# Mutational analysis of a minibinder against a Chryseobacterium DUF6759 domain-containing protein

Target sequence: MNPAAQTEREYQALIKTYKPETTDVLNSLLNDSSNSPNVSVSVENKSNCNMVLTISGNNYFKKIPIAANKTGSAMVPKNQNYNLSGMLCNSVYQKTKYIAGSFSIKLSN

Starting minibinder (92 residues): NKKKKIKEEDDDEDNFKKKIKIIFELLKELVAELLKIPGLDKKEKKELLKLLAKAEKMLKKYDKDPEKDFIKFIKELNIKYFLKKFAKKLKQ

Computed backbone of the complex, before any changes:
């Protein structure tokens, strides 16, 4: 089974139980609360494949299903390092990022 | 034959310009989810579509001052009102 097919199966399984954090992320961005212990992460999947983004950090782990050509988002504890990883079709994405404020990226292949 | 490298577009853009773009993308996805809810009447659907149309129109006009553009975007769209109005439906 190629990596894209494995990712699609993981995506389909995850969407059955995943609860989007879109409203929480919007409220965070609209209020610009510097006192909040959490900030938003947004990732646009600019590809024709569904993906699963893994965000891991100190006492934080989440898998976010992101449909093709859509944006996924989550609230994460601020002021720590995170590993962001996933498959964009058949290409591996991995990045380590210190997140202190709202963070957004667009991933394309 | 080789896998394409993933392009990561830099977020060096001004924080306010970045916030406006993200908010618009998230609004599009939120409205798409809300429009699937069976209890939504025609007036509510029209309201949501007008919100997106106004947001898109405002984005096309922004030019020089990202902080002022962000304040105008938030104030004129009244997004917090829409989030409150649809809060119960969003909590499924």
């Amino acid at each position: 089974m190629n990596p894209a097919a494995q990712t699609e199966r993981e995506y389909q399984a995850l969407i059955k139980t995943y609860k989007p954090e879109t409203t929480d992320v919007l409220n965070s961005l609209l209020n610009d609360s510097s006192n909040s212990p959490n900030v938003s992460v947004s990732v646009e999947n600019k590809s024709n494949c569904n993906m699963v983004l893994t965000i891991s950090g100190n006492n934080y782990f989440k898998k976010i299903p992101i449909a093709a050509n859509k944006t996924g988002s989550a609230m994460v504890p601020k002021n720590q390092n995170y590993n962001l990883s996933g498959m964009l079709c058949n290409s591996v994405y991995q990045k380590t990022k210190y997140i202190a404020g709202s963070f957004s990226i667009k991933l394309s292949n | 034959n080789k896998k394409k490298k993933i392009k990561e577009e830099d977020d060096d853009e001004d924080n306010f310009k970045k916030k406006i773009k993200i908010i618009f993308e998230l609004l599009k996805e939120l409205v798409a989810e809300l429009l699937k809810i069976p209890g939504l009447d025609k007036k509510e659907k029209k309201e949501l579509l007008k919100l997106l149309a106004k947001a898109e129109k405002m984005l096309k006009k922004y030019d020089k001052d990202p902080e002022k553009d962000f304040i105008k975007f938030i104030k004129e769209l009244n997004i917090k009102y829409f989030l409150k109005k649809f809060a119960k439906k969003l909590k499924q």

The site on the DUF6759 protein combined strands and a helix. The binder's N-terminal loop and first strand ran along target Y93, K95 and I105 to S108, while its helices covered target T22, L26, L29 and L30. All structures and effects were computed rather than measured, with each effect derived by comparing predicted interfaces. Every variant was built on the current lead, initially the starting design.

## 1. K7R/F70V

Binder K7 shared a backbone hydrogen bond with target S108, and F70, in the third helix, grazed target L29. By the model's reckoning, the variant was a weaker binder than the starting design. R7 kept the bond, but V70 made no lasting contact, and binder I22 left target L29. The smaller valine may have loosened the helices over this hydrophobic patch.

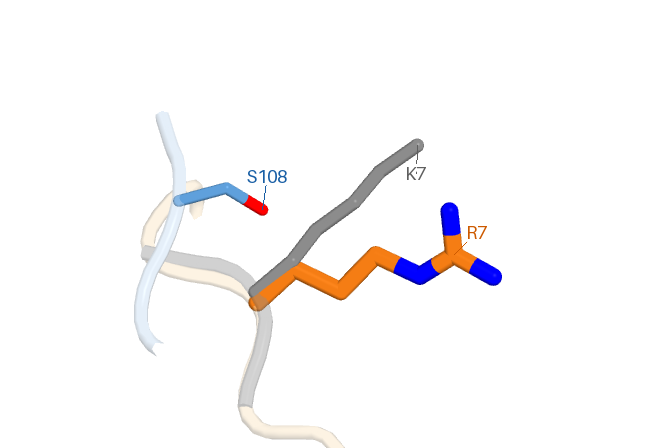
K7R beside target S108, with the old side chain in gray, the new one in orange and target residues in blue. In every panel, a dashed line is a polar contact in that particular model; the description keeps to bonds found in a majority of the models.

## 2. K7E/K19H

Binder K7 was changed together with first-helix K19, which formed a salt bridge with target D32. Binding probably deteriorated. E7 retained the backbone bond to target S108, while H19 rested against target L29 and S102 without the salt bridge. Histidine is mostly uncharged at neutral pH, so the lost charge pair was a plausible cause.

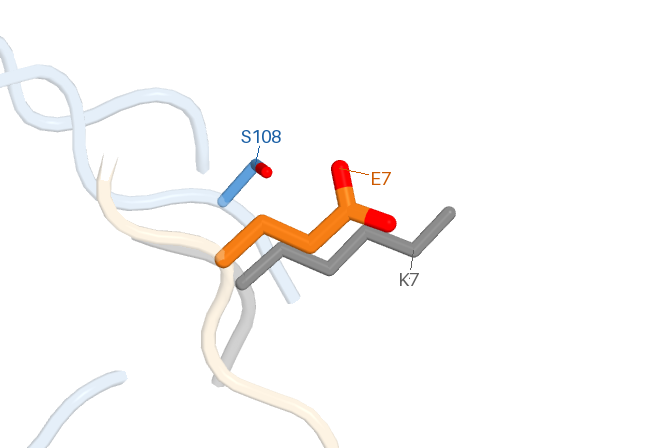
K7E beside target S108.

## 3. K3N/E8V

Binder K3, in the N-terminal loop, hydrogen-bonded to the backbone of target N90. Strand residue E8 lay against target Y93, K95, I105 and L107, with a hydrogen bond to Y93 and a salt bridge to K95. The variant's bond with the target was predicted to be stronger, and it became the current lead.

N3 made no lasting contact, V8 touched target Y93 and L107, and binder D14 gained hydrogen bonds to target S102. Valine favors strands and may have suited these nonpolar neighbors better than a carboxylate, although neither mutation was tested alone.

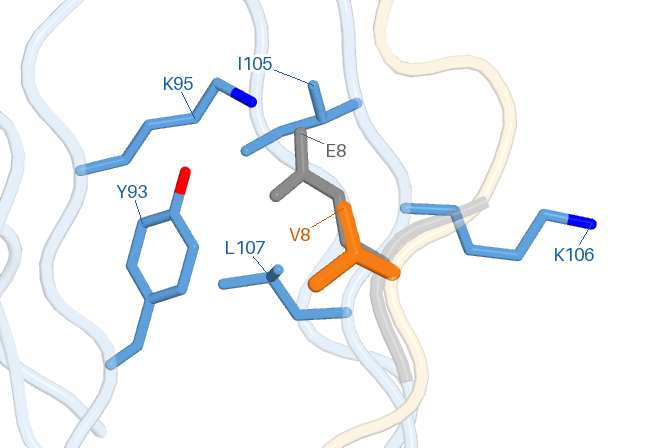
E8V with target Y93, K95, I105, K106 and L107.

## 4. I23V/F70M

Binder I23, in the first helix, sat against target L26 and L29, and F70 brushed target L29. Here the mutations sharply lowered predicted binding. V23 touched both leucines and target L30, M70 skimmed target L29 and L30, and binder D14 lost its hold on target S102. The local contacts did not explain so large a decline, though smaller side chains may have disturbed the helical core.

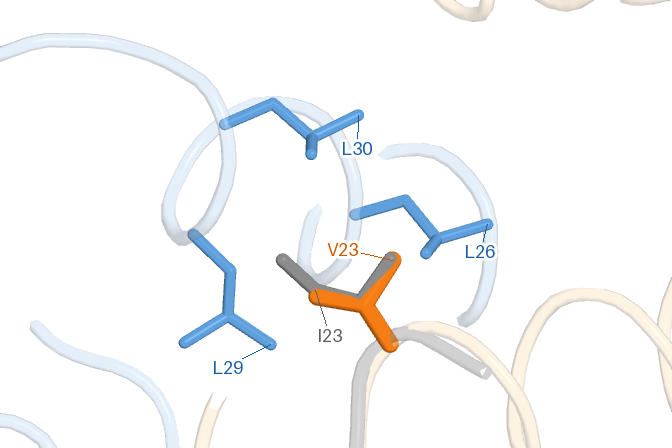
I23V with target L26, L29 and L30.

## 5. K4Q/E9D

Binder K4 touched target N109 and hydrogen-bonded through its backbone to target S91. Strand residue E9 met target K106 through a backbone bond, close contact and a salt bridge. In modelled binding, the advantage went to the current lead. Q4 and D9 kept only their backbone bonds, and binder D14 parted from target S102. Aspartate, one methylene shorter than glutamate, may have reached the lysine less easily.

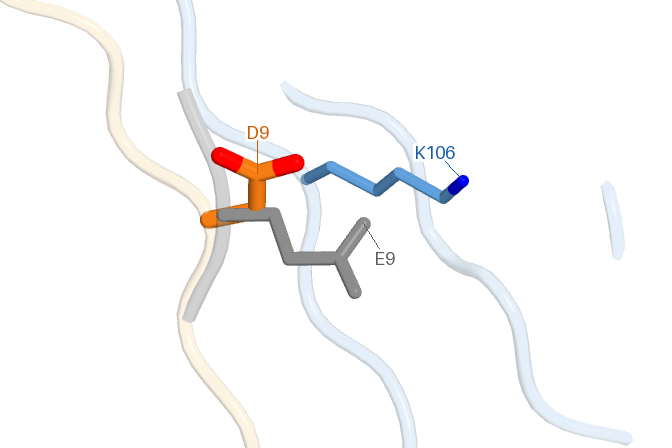
E9D beside target K106.

## 6. I6F/E9Y

Binder loop residue I6 nestled among target L88, S91, V92, Y93 and L107, and E9 paired with target K106. The mutations, placed in the current lead, shifted predicted binding unfavorably. F6 made only a backbone bond to target S91, and Y9 took over the bond to target S108 from binder K7. The strand had apparently slipped out of register, perhaps because tyrosine could not supply the charge pairing with K106.

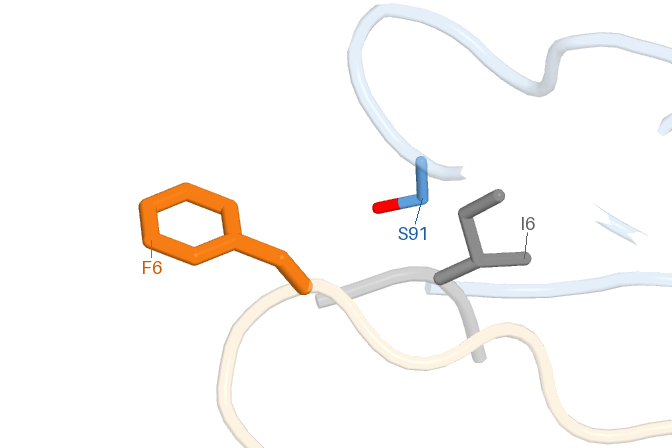
I6F near target S91, with the old binder overlaid on the new pose.

## 7. D11G/E29D

Binder strand residue D11 formed a salt bridge with target K95 and touched target F103 and I105. First-helix E29 lay along target K70 and T71, hydrogen-bonding to the T71 backbone. The model rated the variant a weaker binder than the current lead.

G11 made only a backbone bond to target S104, D29 traded its contacts for a salt bridge with target K70, and binder D14 lost target S102. Glycine's flexibility and missing side chain may have undermined the strand.

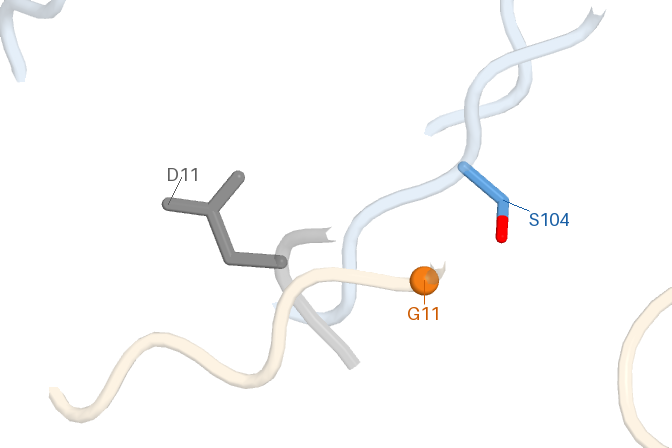
D11G near target S104, with the old binder overlaid on the new pose.

## 8. E13L/K80V

Binder E13, in the loop after the strand, touched target G101. K80, in the fourth helix, contacted target L30 and hydrogen-bonded to target N31. Binding probably improved, and the variant became the current lead.

L13 settled against target L29, S102, F103 and S104 and formed a backbone bond to S102, as binder D14 gave up its own. Binder D11 gained a backbone bond to target S104, whereas V80 only grazed target L30. Leucine plausibly filled a partly hydrophobic junction between the target's helix and strand, although its effect was not isolated.

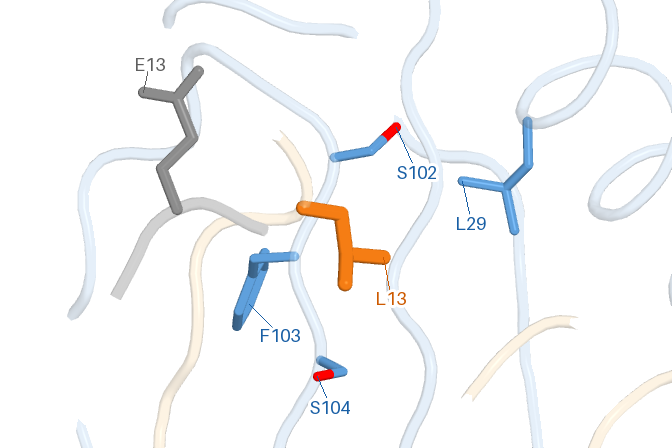
E13L with target L29, S102, F103 and S104, the old binder overlaid on the new pose.

## 9. K5T/E25Q

Binder loop residue K5 skimmed target S108 and N109, and first-helix E25 sat near the like charge of target E44. The bond with the target was computed to be weaker than in the current lead. Q25 replaced the apparent repulsion with a hydrogen bond to E44, but binder I22 lost contact with that residue, and T5 brushed only target S108. These changes offered no clear explanation.

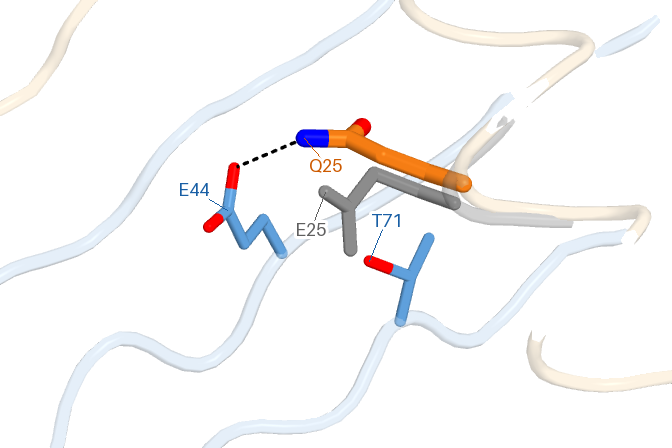
E25Q with target E44 and T71.

## 10. K7D/K84R

Binder K7 held its backbone bond to target S108, while fourth-helix K84 had no persistent target contact. Here the mutations kept predicted binding about steady, and the current lead was retained. D7 preserved the bond and also leaned against S108, and R84 stayed clear of the target. The charge reversal was probably tolerated because position 7 interacted mainly through its backbone.

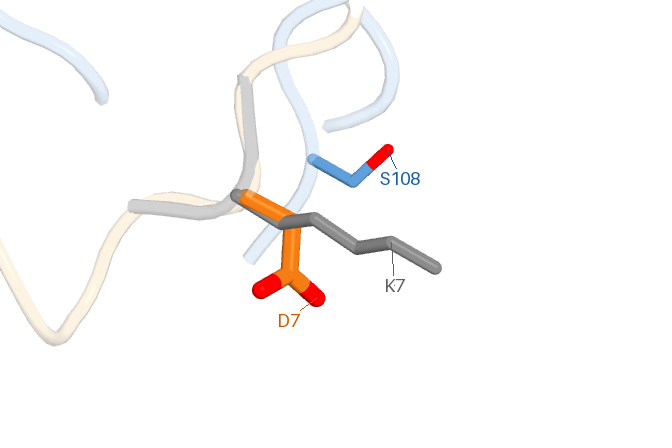
K7D beside target S108.

## 11. I6L/L13S

Binder I6 occupied the patch around target L88 and Y93, and L13 lay between target L29 and S102 to S104. The comparison of predicted binding favored the current lead. L6 kept target L88, Y93 and L107 but lost S91 and V92, and S13 made no lasting contact. Small, polar serine probably could not replace the surface buried by leucine, though position 6 may also have contributed.

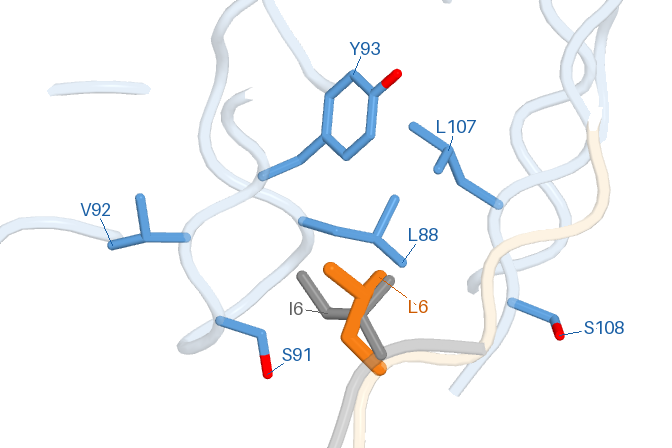
I6L with target L88, S91, V92, Y93, L107 and S108.

## 12. V8K/D12T

In the binder strand, V8 rested on target Y93 and L107, and D12 lightly touched target K97, S102 and F103. Introducing the pair shifted modelled binding unfavorably. K8 kept Y93, lost L107 and brought a positive charge near target K95, while T12 only grazed target S102. Adding a base and removing an acid probably suited this lysine-bearing surface poorly.

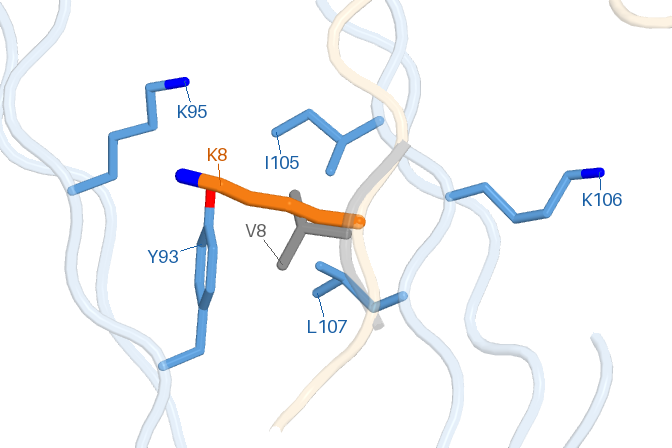
V8K with target Y93, K95, I105, K106 and L107.

## 13. K7H/E29N

Binder K7 was paired with the backbone of target S108, and E29 contacted target K70 and T71. By the model's reckoning, the variant bound about as well as the current lead, which stayed in place. H7 kept its bond, and N29 kept the hydrogen bond to the T71 backbone that D29 had lacked. Binder K18 gained a salt bridge with target E44. A negative charge at position 29 thus seemed dispensable.

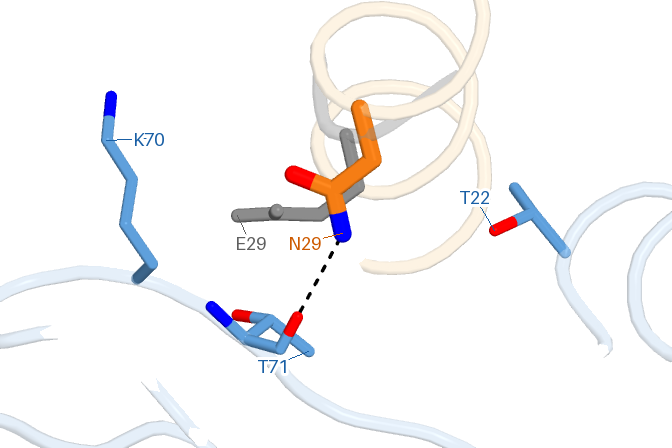
E29N with target T22, K70 and T71.

## 14. I6K/E9D

Binder I6 covered the patch formed by target L88, S91, V92, Y93 and L107, and E9 lay against target K106. Binding probably worsened. K6 touched S91 and hydrogen-bonded to the V92 backbone but abandoned L88, Y93 and L107, while D9 kept only its backbone bond. A charged side chain was likely a poor match for this largely nonpolar patch, though the shorter acid may also have mattered.

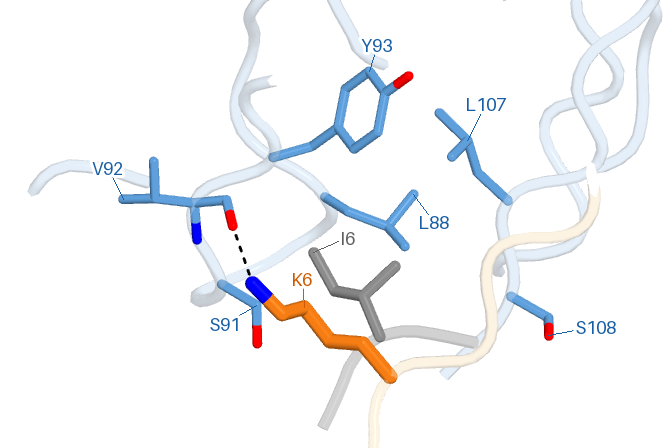
I6K with target L88, S91, V92, Y93, L107 and S108.

## 15. I6F/D10E

Binder I6 sat in the same patch, and strand residue D10 formed salt bridges with target K95 and K97. The bond with the target was predicted to be stronger, making this variant the current lead.

F6 contacted target L88, S91, V92, Y93 and N109, while the longer E10 kept both salt bridges and also lay along K95. The aromatic ring probably suited the patch when the strand stayed in register, unlike in variant 6. The gain could not be assigned to either mutation alone.

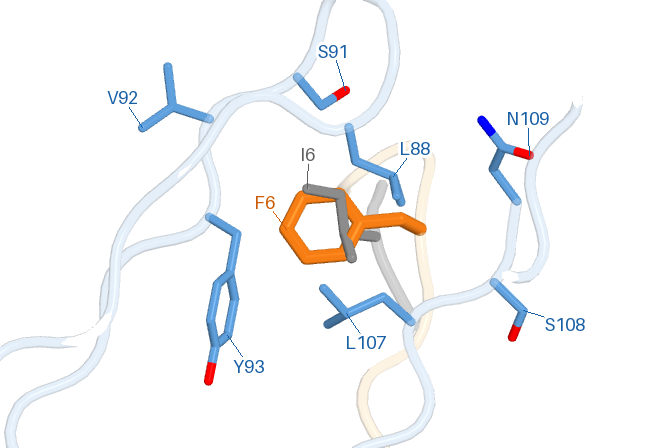
I6F with target L88, S91, V92, Y93, L107, S108 and N109.

## 16. E9D/K19P

Binder E9 adjoined target K106, and K19 now rested on target L29 and hydrogen-bonded to its backbone. Here the mutations greatly lowered predicted binding. D9 preserved the contacts with K106, but P19 no longer engaged the target. Proline cannot donate a hydrogen bond and may have distorted the first helix, although every variant carrying E9D had declined.

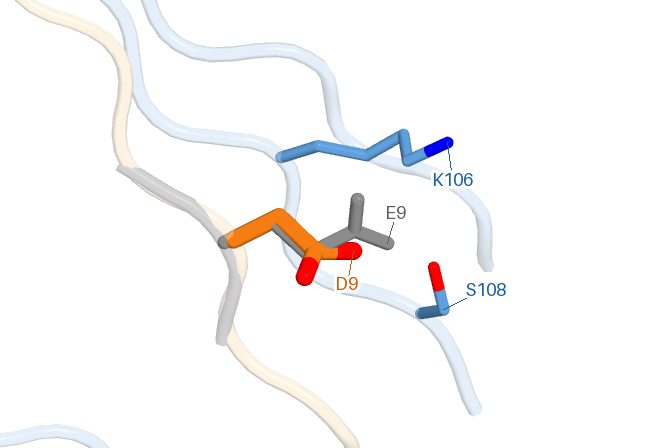
E9D with target K106 and S108.

## 17. V8I/L13E

Binder V8 touched target Y93 and L107, and L13 filled the junction beside target L29 and F103. In computed binding, the current lead held a large advantage. I8 additionally reached target L88 and S91, but E13 made no lasting contact. Binder F6 lost target Y93, and K7 lost its bond to target S108. Returning a charge to position 13 probably removed an anchor, and the bulkier isoleucine may have displaced F6.

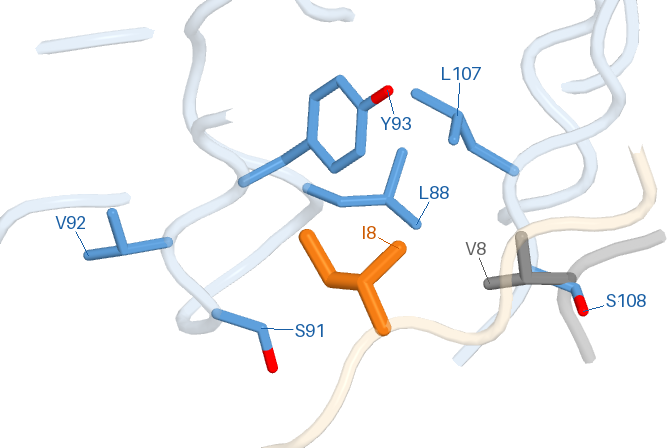
V8I with target L88, S91, V92, Y93, L107 and S108, the old binder overlaid on the new pose.

## Final design and interface requirements

Variant 15 was the best design overall, carrying K3N/I6F/E8V/D10E/E13L/K80V. It was predicted to bind far better than the starting design, with a confidently modelled interface.

Final sequence: NKNKKFKVEEDDLDNFKKKIKIIFELLKELVAELLKIPGLDKKEKKELLKLLAKAEKMLKKYDKDPEKDFIKFIKELNIVYFLKKFAKKLKQ

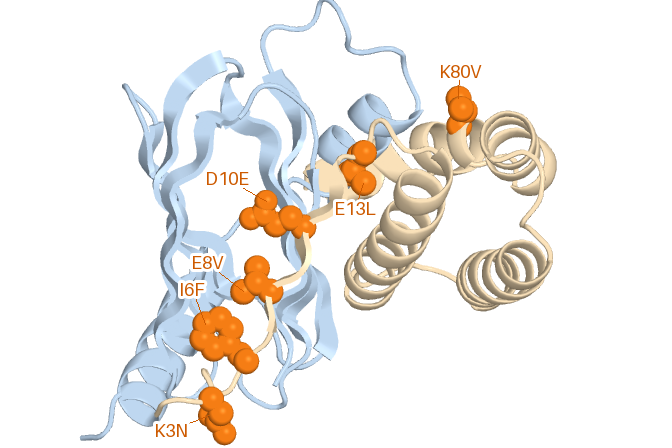
The final complex, with the target in pale blue, the binder in pale orange and side chains differing from the start as orange spheres.

Because mutations came in pairs, preferences at single positions remained inferences. The predictions favored a binder strand paired with the target's edge, through backbone bonds from binder positions 7, 9, 11 and 13 to target S108, K106, S104 and S102. Hydrophobic side chains flanked this pairing: phenylalanine at 6 against target L88 and Y93, valine at 8 against Y93 and L107, and leucine at 13 against L29 and F103. Glutamates at 9 and 10 suited target K106, K95 and K97, whereas position 7 tolerated aspartate or histidine.

On the helical side, the favored designs kept binder K19 beside target L29 and retained F70. They covered target L26, L29 and L30 with aliphatic residues at binder positions 23, 26, 30, 74, 79 and 83, and offered the target T71 backbone a hydrogen bond from position 29.

The predictions argued against lysine at binder position 6 or 8, aspartate or tyrosine at 9, glycine at 11, serine or glutamate at 13, and proline at 19. They also disfavored variants with smaller residues at 23 or 70.